Fitting an antibody to an MmcQ/YjbR family protein

How does an antibody cover a greasy patch that has charged groups right beside it? Nonpolar side chains benefit from being hidden from water, while a lysine is costly to bury without a polar partner. This site on an MmcQ/YjbR family DNA-binding protein from Alphaproteobacteria has both: strands that mix lysines with hydrophobic residues, and a largely nonpolar loop rich in glycine and proline.

The target sequence: MTPVEIETFAMALPDATKITLWRRQDVYKVRGKVFAICETDSLSFKATGIAYAVLVQDGPGRPAPGFVPGHWVNMPLSEVAPDDAADWIATSYRLAAAGLSKTARAELGIG

The starting antibody Fv, with its heavy and light variable domains: VH: QVQLQESGPGLVKPSQTLSLTCSFSGFSLSNPDLAVGWIRQPSGKGLEWLAYITSDDKTYYNPSLKSRLTISKDTSKNQVSLKITSVTAADTAVYFCARFTDEGLDYWGQGTLVTVSS VL: DIQMTQSTSSLSASVGDRVTITCRASQRSTILLAWYQQKPGKAVKLLIYYIDPLESGVPSRFSGSGSGTDYTLTISSLQQEDFATYFCQQYYRGTYTFGQGTKLEIK

Here is the predicted structure of the unmutated complex.
Amino acid sequence: MTPVEIETFAMALPDATKITLWRRQDVYKVRGKVFAICETDSLSFKATGIAYAVLVQDGPGRPAPGFVPGHWVNMPLSEVAPDDAADWIATSYRLAAAGLSKTARAELGIG
Amino acid sequence: QVQLQESGPGLVKPSQTLSLTCSFSGFSLSNPDLAVGWIRQPSGKGLEWLAYITSDDKTYYNPSLKSRLTISKDTSKNQVSLKITSVTAADTAVYFCARFTDEGLDYWGQGTLVTVSS
Amino acid sequence: DIQMTQSTSSLSASVGDRVTITCRASQRSTILLAWYQQKPGKAVKLLIYYIDPLESGVPSRFSGSGSGTDYTLTISSLQQEDFATYFCQQYYRGTYTFGQGTKLEIK
């Protein structure tokens, strides 16, 4: 996938915002929580423990070098299929939003 | 309510080992999104990160001090310990424990003063 | 590794002033930049994470910004309780690095 395709999907999520750091480091946030980072050739996202193990131990993913603790995956864009990106970004969004207040989650329609 | 509290010896003689314990409540290190670690502050100076330990026992140390540091945890007791070997007067500081997250150090203890003196 | 420099060690200001504290990274950092407030006799407080979001309970007069290697903490209208020491902090590849601190004092 391309960074433009990643942006299109990430920005379709409720109240998603984008900030660009250092040229082409696009950071996607929901209410201040980071849920995706897209660089020229990679996508970083937060995963469940099971998905992290599959992607990092058995797949082409690696631990995101800027994120400890937690299950952050850095995936080469060449290894990202559209359906996988949709699932990974949406899951990361839900994990990030789960840390928001009850009022904020209700405003986002996620419980 | 998240709380962390440091305990330490107060006074340590040069060349000895400094041992510190952090007791915490309101969260568990069984949570893989959390870690606990140590920061120190010499009098009138800035903050210096020392170490942290994660739920899966991975340890991370300040490279300039790594050879003298050992961090460990007891998850069942909600405790994290730090040892600093071969102390000198330069190790005199207030020692803080804190909770480490992927966002930052969101909860800190009040600190415990350790003085290295003959 | 990244070094964080707060070139101003002390800053004098009056209640109501707009205050800006700066922090410079020795190289490009990640989104993982935070600001902390330290007062004597109190626990250190996280104010801002990921460059600009406010931690829960932090007054809206605080704001963070930055790009590249330069980062700022701004207090839009200084209050009596804001006189403290402020530290920036960067996380990169397993290492936490703090700035030297900027002490904000009553003018």

All structures and binding changes here are computed predictions, not laboratory observations. Antibody residues are marked heavy or light, and numbering runs sequentially along each chain. Each mutant is compared with the parent, meaning the best design up to that point.

What do the conservative mutations light S29T and light Y96F do together?

Result: Predicted binding is weaker, and the parent stays. Light Ser29 in CDR-L1 only grazes target Gln25, as light Tyr96 in CDR-L3 does target Val68. The mutant cannot be placed reliably on the target, and these faint contacts do not explain the loss.

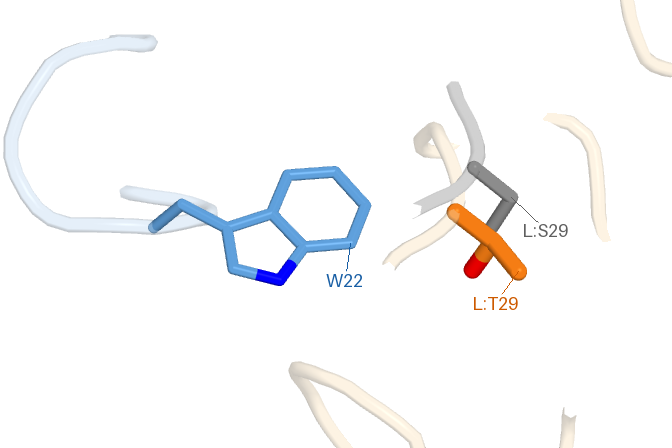
Light S29T near target Trp22, with the old side chain gray, the new one orange and the target blue. Each close-up shows one of several predicted models, with close polar atoms joined by dashes; the text follows the consensus of the predictions, so the two can differ.

What about heavy T54I with light Y50Q?

Result: The pair is predicted to destabilize the complex and is dropped. Heavy Thr54 in CDR-H2 has no steady contact, whereas light Tyr50 in CDR-L2 lies against target Lys33 and Val34 and makes a backbone hydrogen bond to target Lys29. Losing that ring may be the cost, though the mutant's contacts are uncertain and neither mutation is isolated.

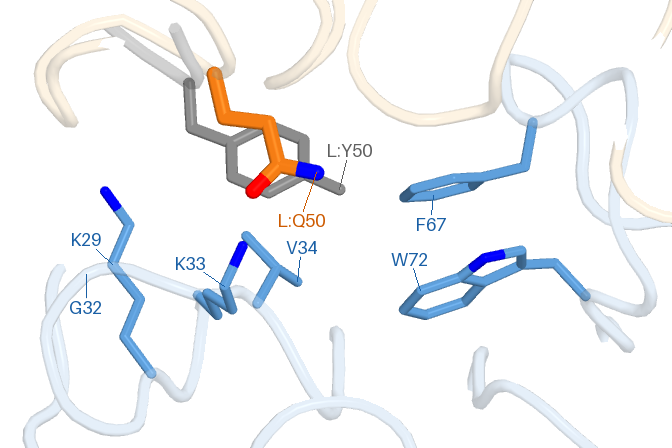
Light Y50Q with target Lys29, Lys33 and Val34.

How does heavy D102A fare alongside light Y50F?

Result: This mutant comes out behind in the prediction. Heavy Asp102 in CDR-H3 forms a salt bridge with target Lys46 and a hydrogen bond to target Trp72. Alanine's side chain can make neither, while phenylalanine at light 50 keeps the ring but lacks the hydroxyl. No dependable structure emerges, and either mutation could be responsible.

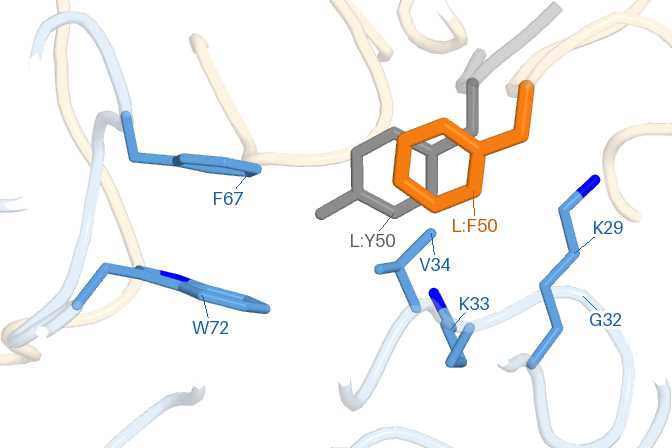
Light Y50F among target Lys33, Val34, Phe67 and Trp72.

What happens in CDR-H3 with heavy D102E and heavy E103N?

Result: A predicted loss. The first mutation lengthens the acid facing target Lys46, and the second removes the charge that pairs with target Lys33. Both salt bridges may suffer, but the mutant's position is too uncertain to tell.

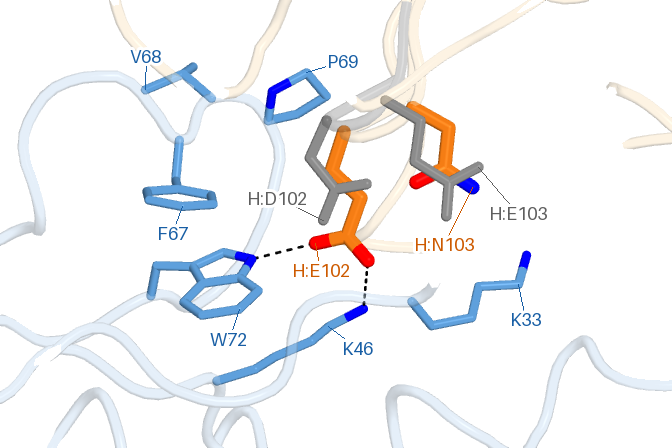
Heavy D102E and heavy E103N with target Lys33, Lys46 and Trp72.

What does light Y49P do in the framework?

Result: It is predicted to diminish binding. Light Tyr49 only brushes target Gly32 and Lys33, and the proline's contacts cannot be assigned. Because proline restricts the backbone and lacks an amide hydrogen, it may disturb the adjoining CDR-L2.

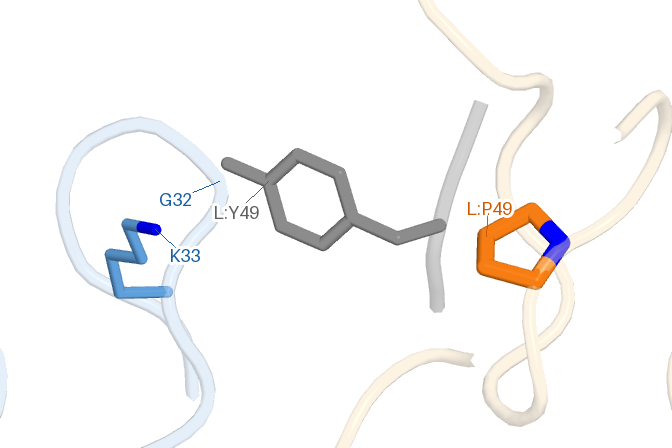
Light Y49P beside target Gly32 and Lys33.

What if heavy L34E adds an acid to CDR-H1?

Result: Predicted binding is about the same, so the parent stays. Heavy Leu34 skims target Pro69, and glutamate finds no lasting partner. Elsewhere, heavy Tyr52 gains packing against target Pro69, while heavy Tyr60 leaves target Val68 and heavy Asp102 loses its hydrogen bond to target Trp72. These shifts may offset one another.

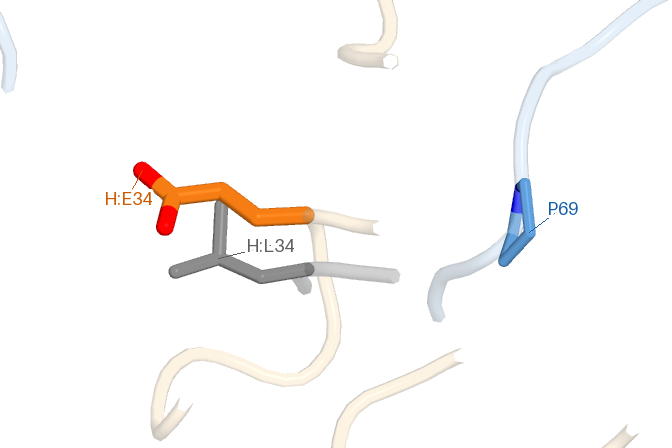
Heavy L34E near target Pro69.

How does light L32I, which moves a side-chain branch in CDR-L1, compare?

Result: The prediction is essentially level, and leucine is retained. Leucine rests on target Gly66 and Phe67, isoleucine only on the latter. Heavy Ala35 gains contact with target Pro69 and light Tyr96 hydrogen-bonds to the backbone of target Val68, perhaps compensating.

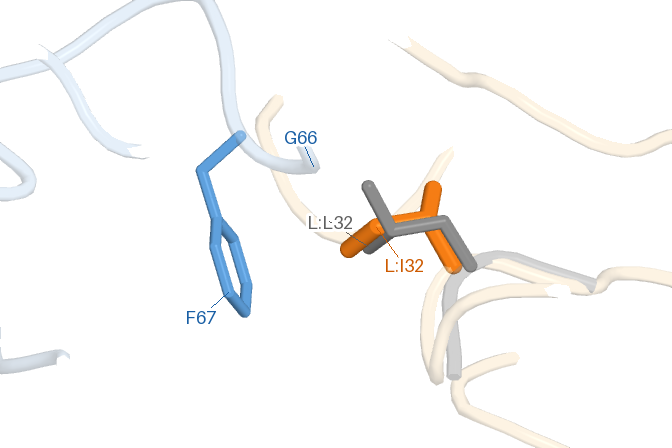
Light L32I with target Gly66 and Phe67.

What comes of pairing light Y50F with light P53N?

Result: Predicted binding weakens, and neither is kept. In the parent, light Tyr50 contacts target Lys29, Lys33 and Val34, and light Pro53 sits against target Gly32. Removing a hydroxyl and a rigid proline could unsettle CDR-L2, but there is no trustworthy mutant structure to confirm it.

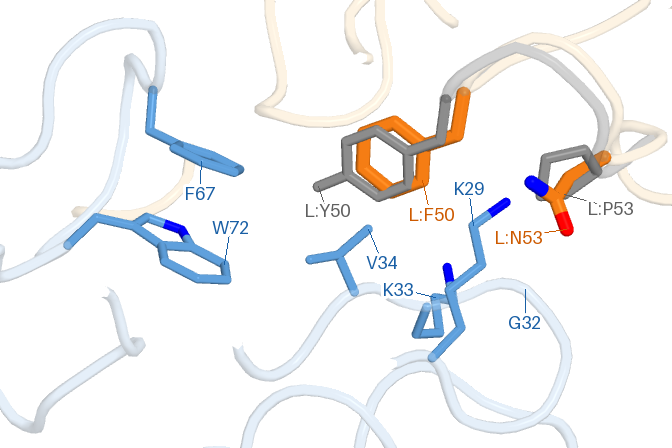
Light Y50F and light P53N with target Lys29, Gly32, Lys33 and Val34.

What does heavy F100I do in CDR-H3?

Result: It is predicted to stabilize the complex, and this mutant becomes the parent. Phenylalanine scarcely reaches target Pro69, whereas isoleucine settles against target Val68, although heavy Tyr60 loses its contact with that valine. The smaller, branched side chain seems to fit this nonpolar loop better than a flat ring.

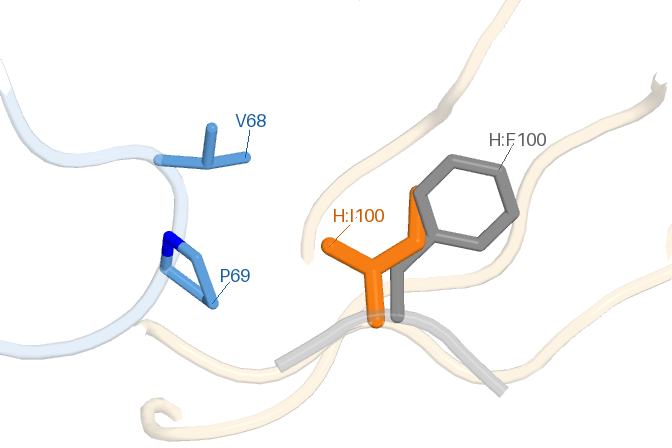
Heavy F100I with target Val68 and Pro69.

How do heavy D102L and light R93S fare together?

Result: Predicted binding is far weaker. Heavy Asp102 pairs with target Lys46 and both hydrogen-bonds to and leans on target Trp72, while light Arg93 in CDR-L3 merely grazes target Pro65. The mutant's placement is unresolved, but leucine's inability to make polar contacts is a plausible cause.

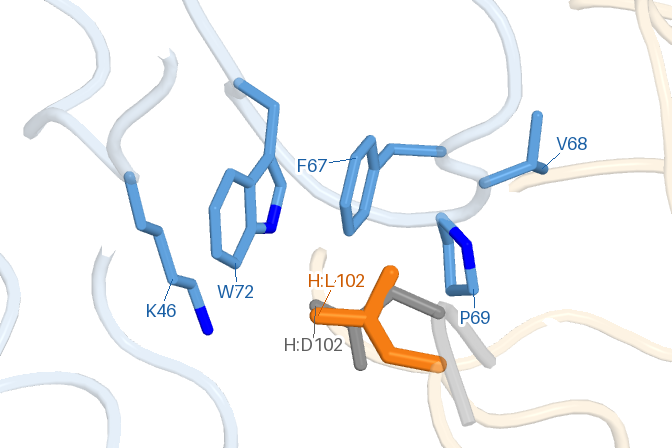
Heavy D102L with target Lys46, Phe67 and Trp72.

What about heavy D102V on its own?

Result: A large predicted loss, this time traceable to a single position. Valine cannot reproduce aspartate's polar contacts with target Lys46 and Trp72. Its own contacts are uncertain, but a purely hydrocarbon side chain may leave those target groups poorly satisfied.

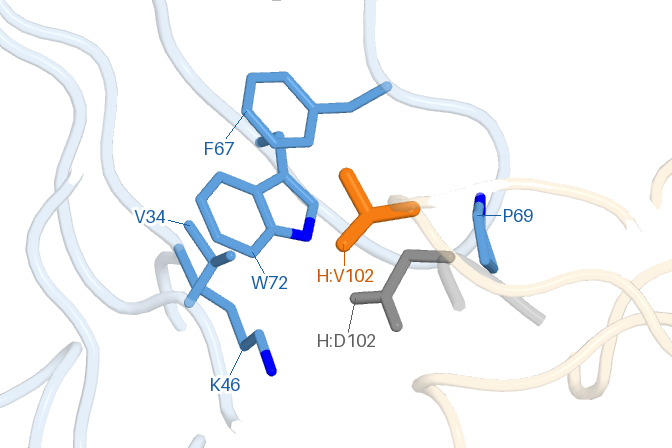
Heavy D102V with target Val34, Lys46 and Trp72.

What follows from heavy L34S with light Y96L?

Result: The mutant falls behind in the prediction. Serine at heavy 34 skims target Pro69 just as leucine does, while light 96 loses its faint touch on target Val68. Such small contact changes do not account well for the outcome.

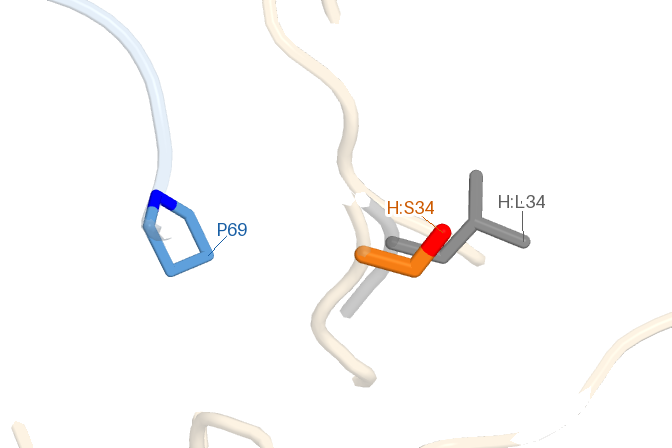
Heavy L34S beside target Pro69.

How does heavy D102G combine with light Y96F?

Result: The combination is predicted to diminish binding, and the parent stands. Glycine removes the side chain that engages target Lys46 and Trp72 and may loosen CDR-H3, while light 96 loses a hydroxyl near target Val68. The new arrangement is unclear, and the effects cannot be separated.

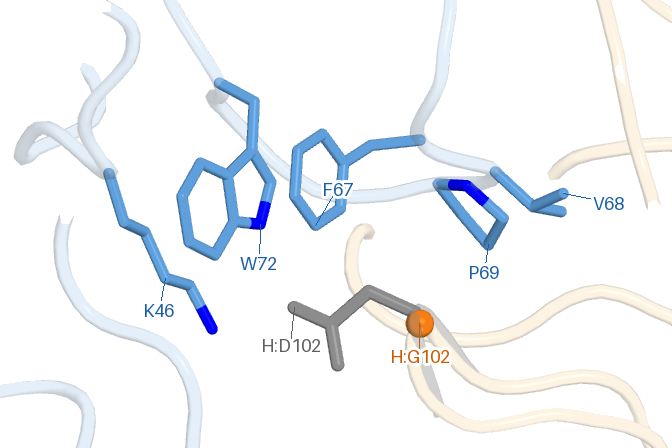
Heavy D102G with target Lys46, Pro69 and Trp72.

What do light P53E and light Y91G do together?

Result: They are predicted to boost binding, and both pass into the parent. Light Glu53 keeps proline's contact with target Gly32 and adds a salt bridge to target Lys29, already a partner of light Asp52. In CDR-L3, light Gly91 gives up tyrosine's packing against target Gly66, Phe67 and Val68. The new charge pair may outweigh that sacrifice, or removing the ring may relieve crowding.

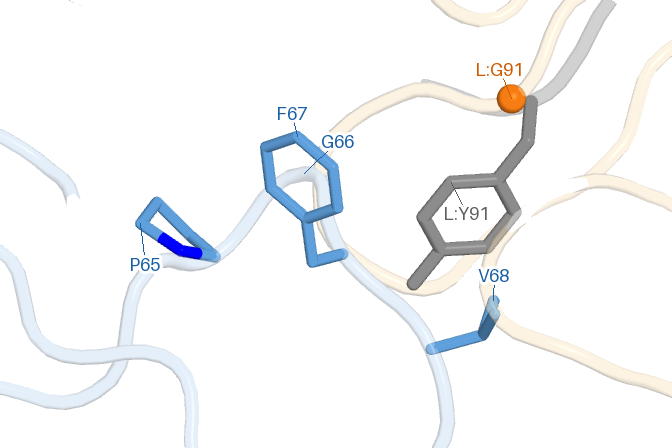
Light Y91G with target Pro65, Gly66, Phe67 and Val68.

What happens when light R93D reverses a charge?

Result: Predicted binding is stronger, making this the new parent. Like arginine, aspartate only brushes target Pro65 and Gly66, but elsewhere light Arg28 gains a salt bridge with target Glu39. The benefit may be indirect, or may reflect shedding a positive charge near a lysine-rich site.

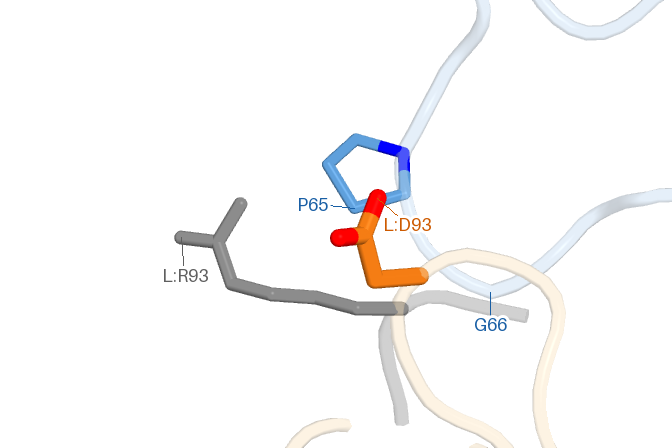
Light R93D near target Pro65 and Gly66.

What about heavy D102T with light D93Y?

Result: This mutant comes out ahead in the prediction and becomes the parent. Heavy Thr102 trades aspartate's salt bridge and hydrogen bond for broader packing across target Phe67, Val68, Pro69 and Trp72. Light Tyr93 rests on target Pro65, which aspartate hardly reaches. Light Ile31 also gains target Phe67, while light Arg28 loses its bridge to target Glu39 and light Tyr50 its packing against target Lys33.

Threonine resembles valine in shape, so its hydroxyl may be what lets it pack in these partly polar surroundings. However, the two are tested in different parents, and the tyrosine could supply much of the gain.

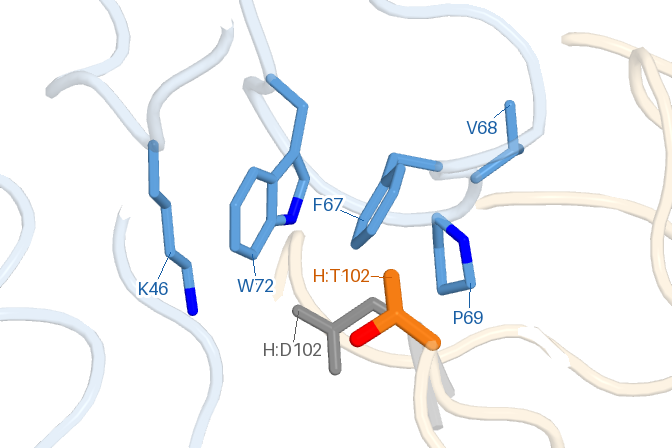
Heavy D102T with target Lys46, Phe67, Val68, Pro69 and Trp72.

What does shortening an acid with light E53D do?

Result: It is predicted to destabilize the complex severely, so glutamate stays. Aspartate preserves the salt bridge to target Lys29 but loses contact with target Gly32. Glutamate's extra methylene probably lets it pack and pair at once, though the drop is large for so modest a visible change.

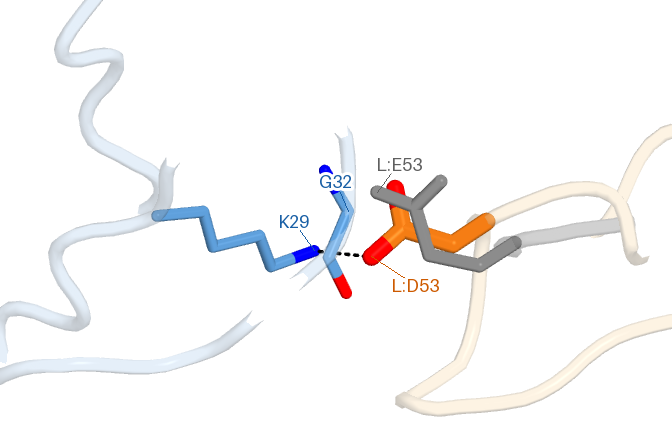
Light E53D with target Lys29 and Gly32.

How do heavy A35S and light S29T fare together?

Result: Predicted binding hardly moves, and the parent is retained. At heavy 35 in CDR-H1, serine lies against target Pro69 as alanine does. Light 29 loses only a marginal touch on target Gln25, so the main contacts appear undisturbed.

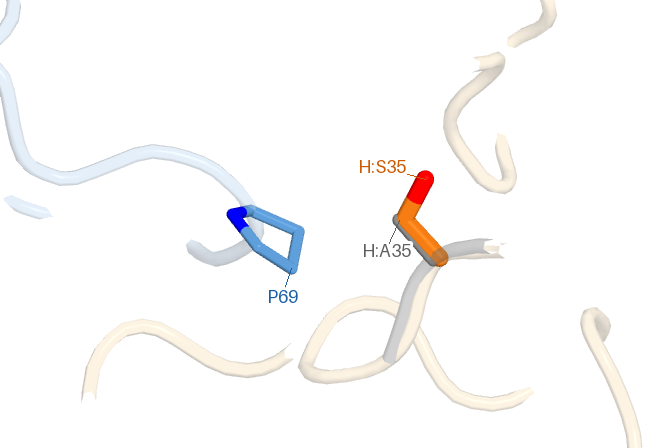
Heavy A35S beside target Pro69.

The best design overall carries heavy F100I and D102T with light P53E, Y91G and R93Y, the last reached by way of aspartate. Its predicted binding is far stronger than that of the start, and its modelled interface is moderately confident.

Its sequence: VH: QVQLQESGPGLVKPSQTLSLTCSFSGFSLSNPDLAVGWIRQPSGKGLEWLAYITSDDKTYYNPSLKSRLTISKDTSKNQVSLKITSVTAADTAVYFCARITTEGLDYWGQGTLVTVSS VL: DIQMTQSTSSLSASVGDRVTITCRASQRSTILLAWYQQKPGKAVKLLIYYIDELESGVPSRFSGSGSGTDYTLTISSLQQEDFATYFCQQGYYGTYTFGQGTKLEIK

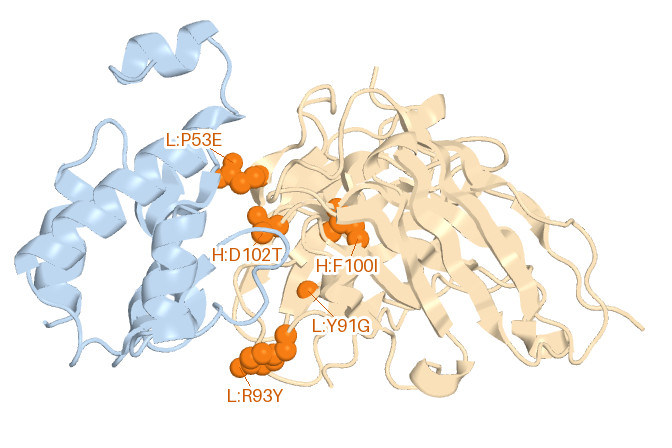
The whole final complex, with the target pale blue, the antibody pale orange and side chains that differ from the start as orange spheres.

For this target, the predictions favor close nonpolar cover over the loop from target Pro65 to Pro69. Light Tyr93, light Ile31 and light Leu32 take one end, and heavy Tyr52, heavy Tyr60 and a small residue at heavy 35 take the other. Isoleucine is preferred to phenylalanine at heavy 100. Heavy 102 seems to suit a compact side chain with a polar group, with threonine favored in company with light Tyr93. On the strands, light Ile31 and light Ile51 cover target Leu21, and light Tyr50 covers target Val34.

The predictions also favor acids opposite the lysines: heavy Asp33 for target Lys46, heavy Glu103 for target Lys33, and light Asp52 and light Glu53 for target Lys29, with that glutamate introduced alongside glycine at light 91. The clearest things to avoid are valine at heavy 102, the shorter acid at light 53, proline at light 49 and arginine at light 93. Every mutant that replaces light Tyr50 or light Tyr96 is also a predicted loss, although always with another mutation present, so keeping both is the cautious choice.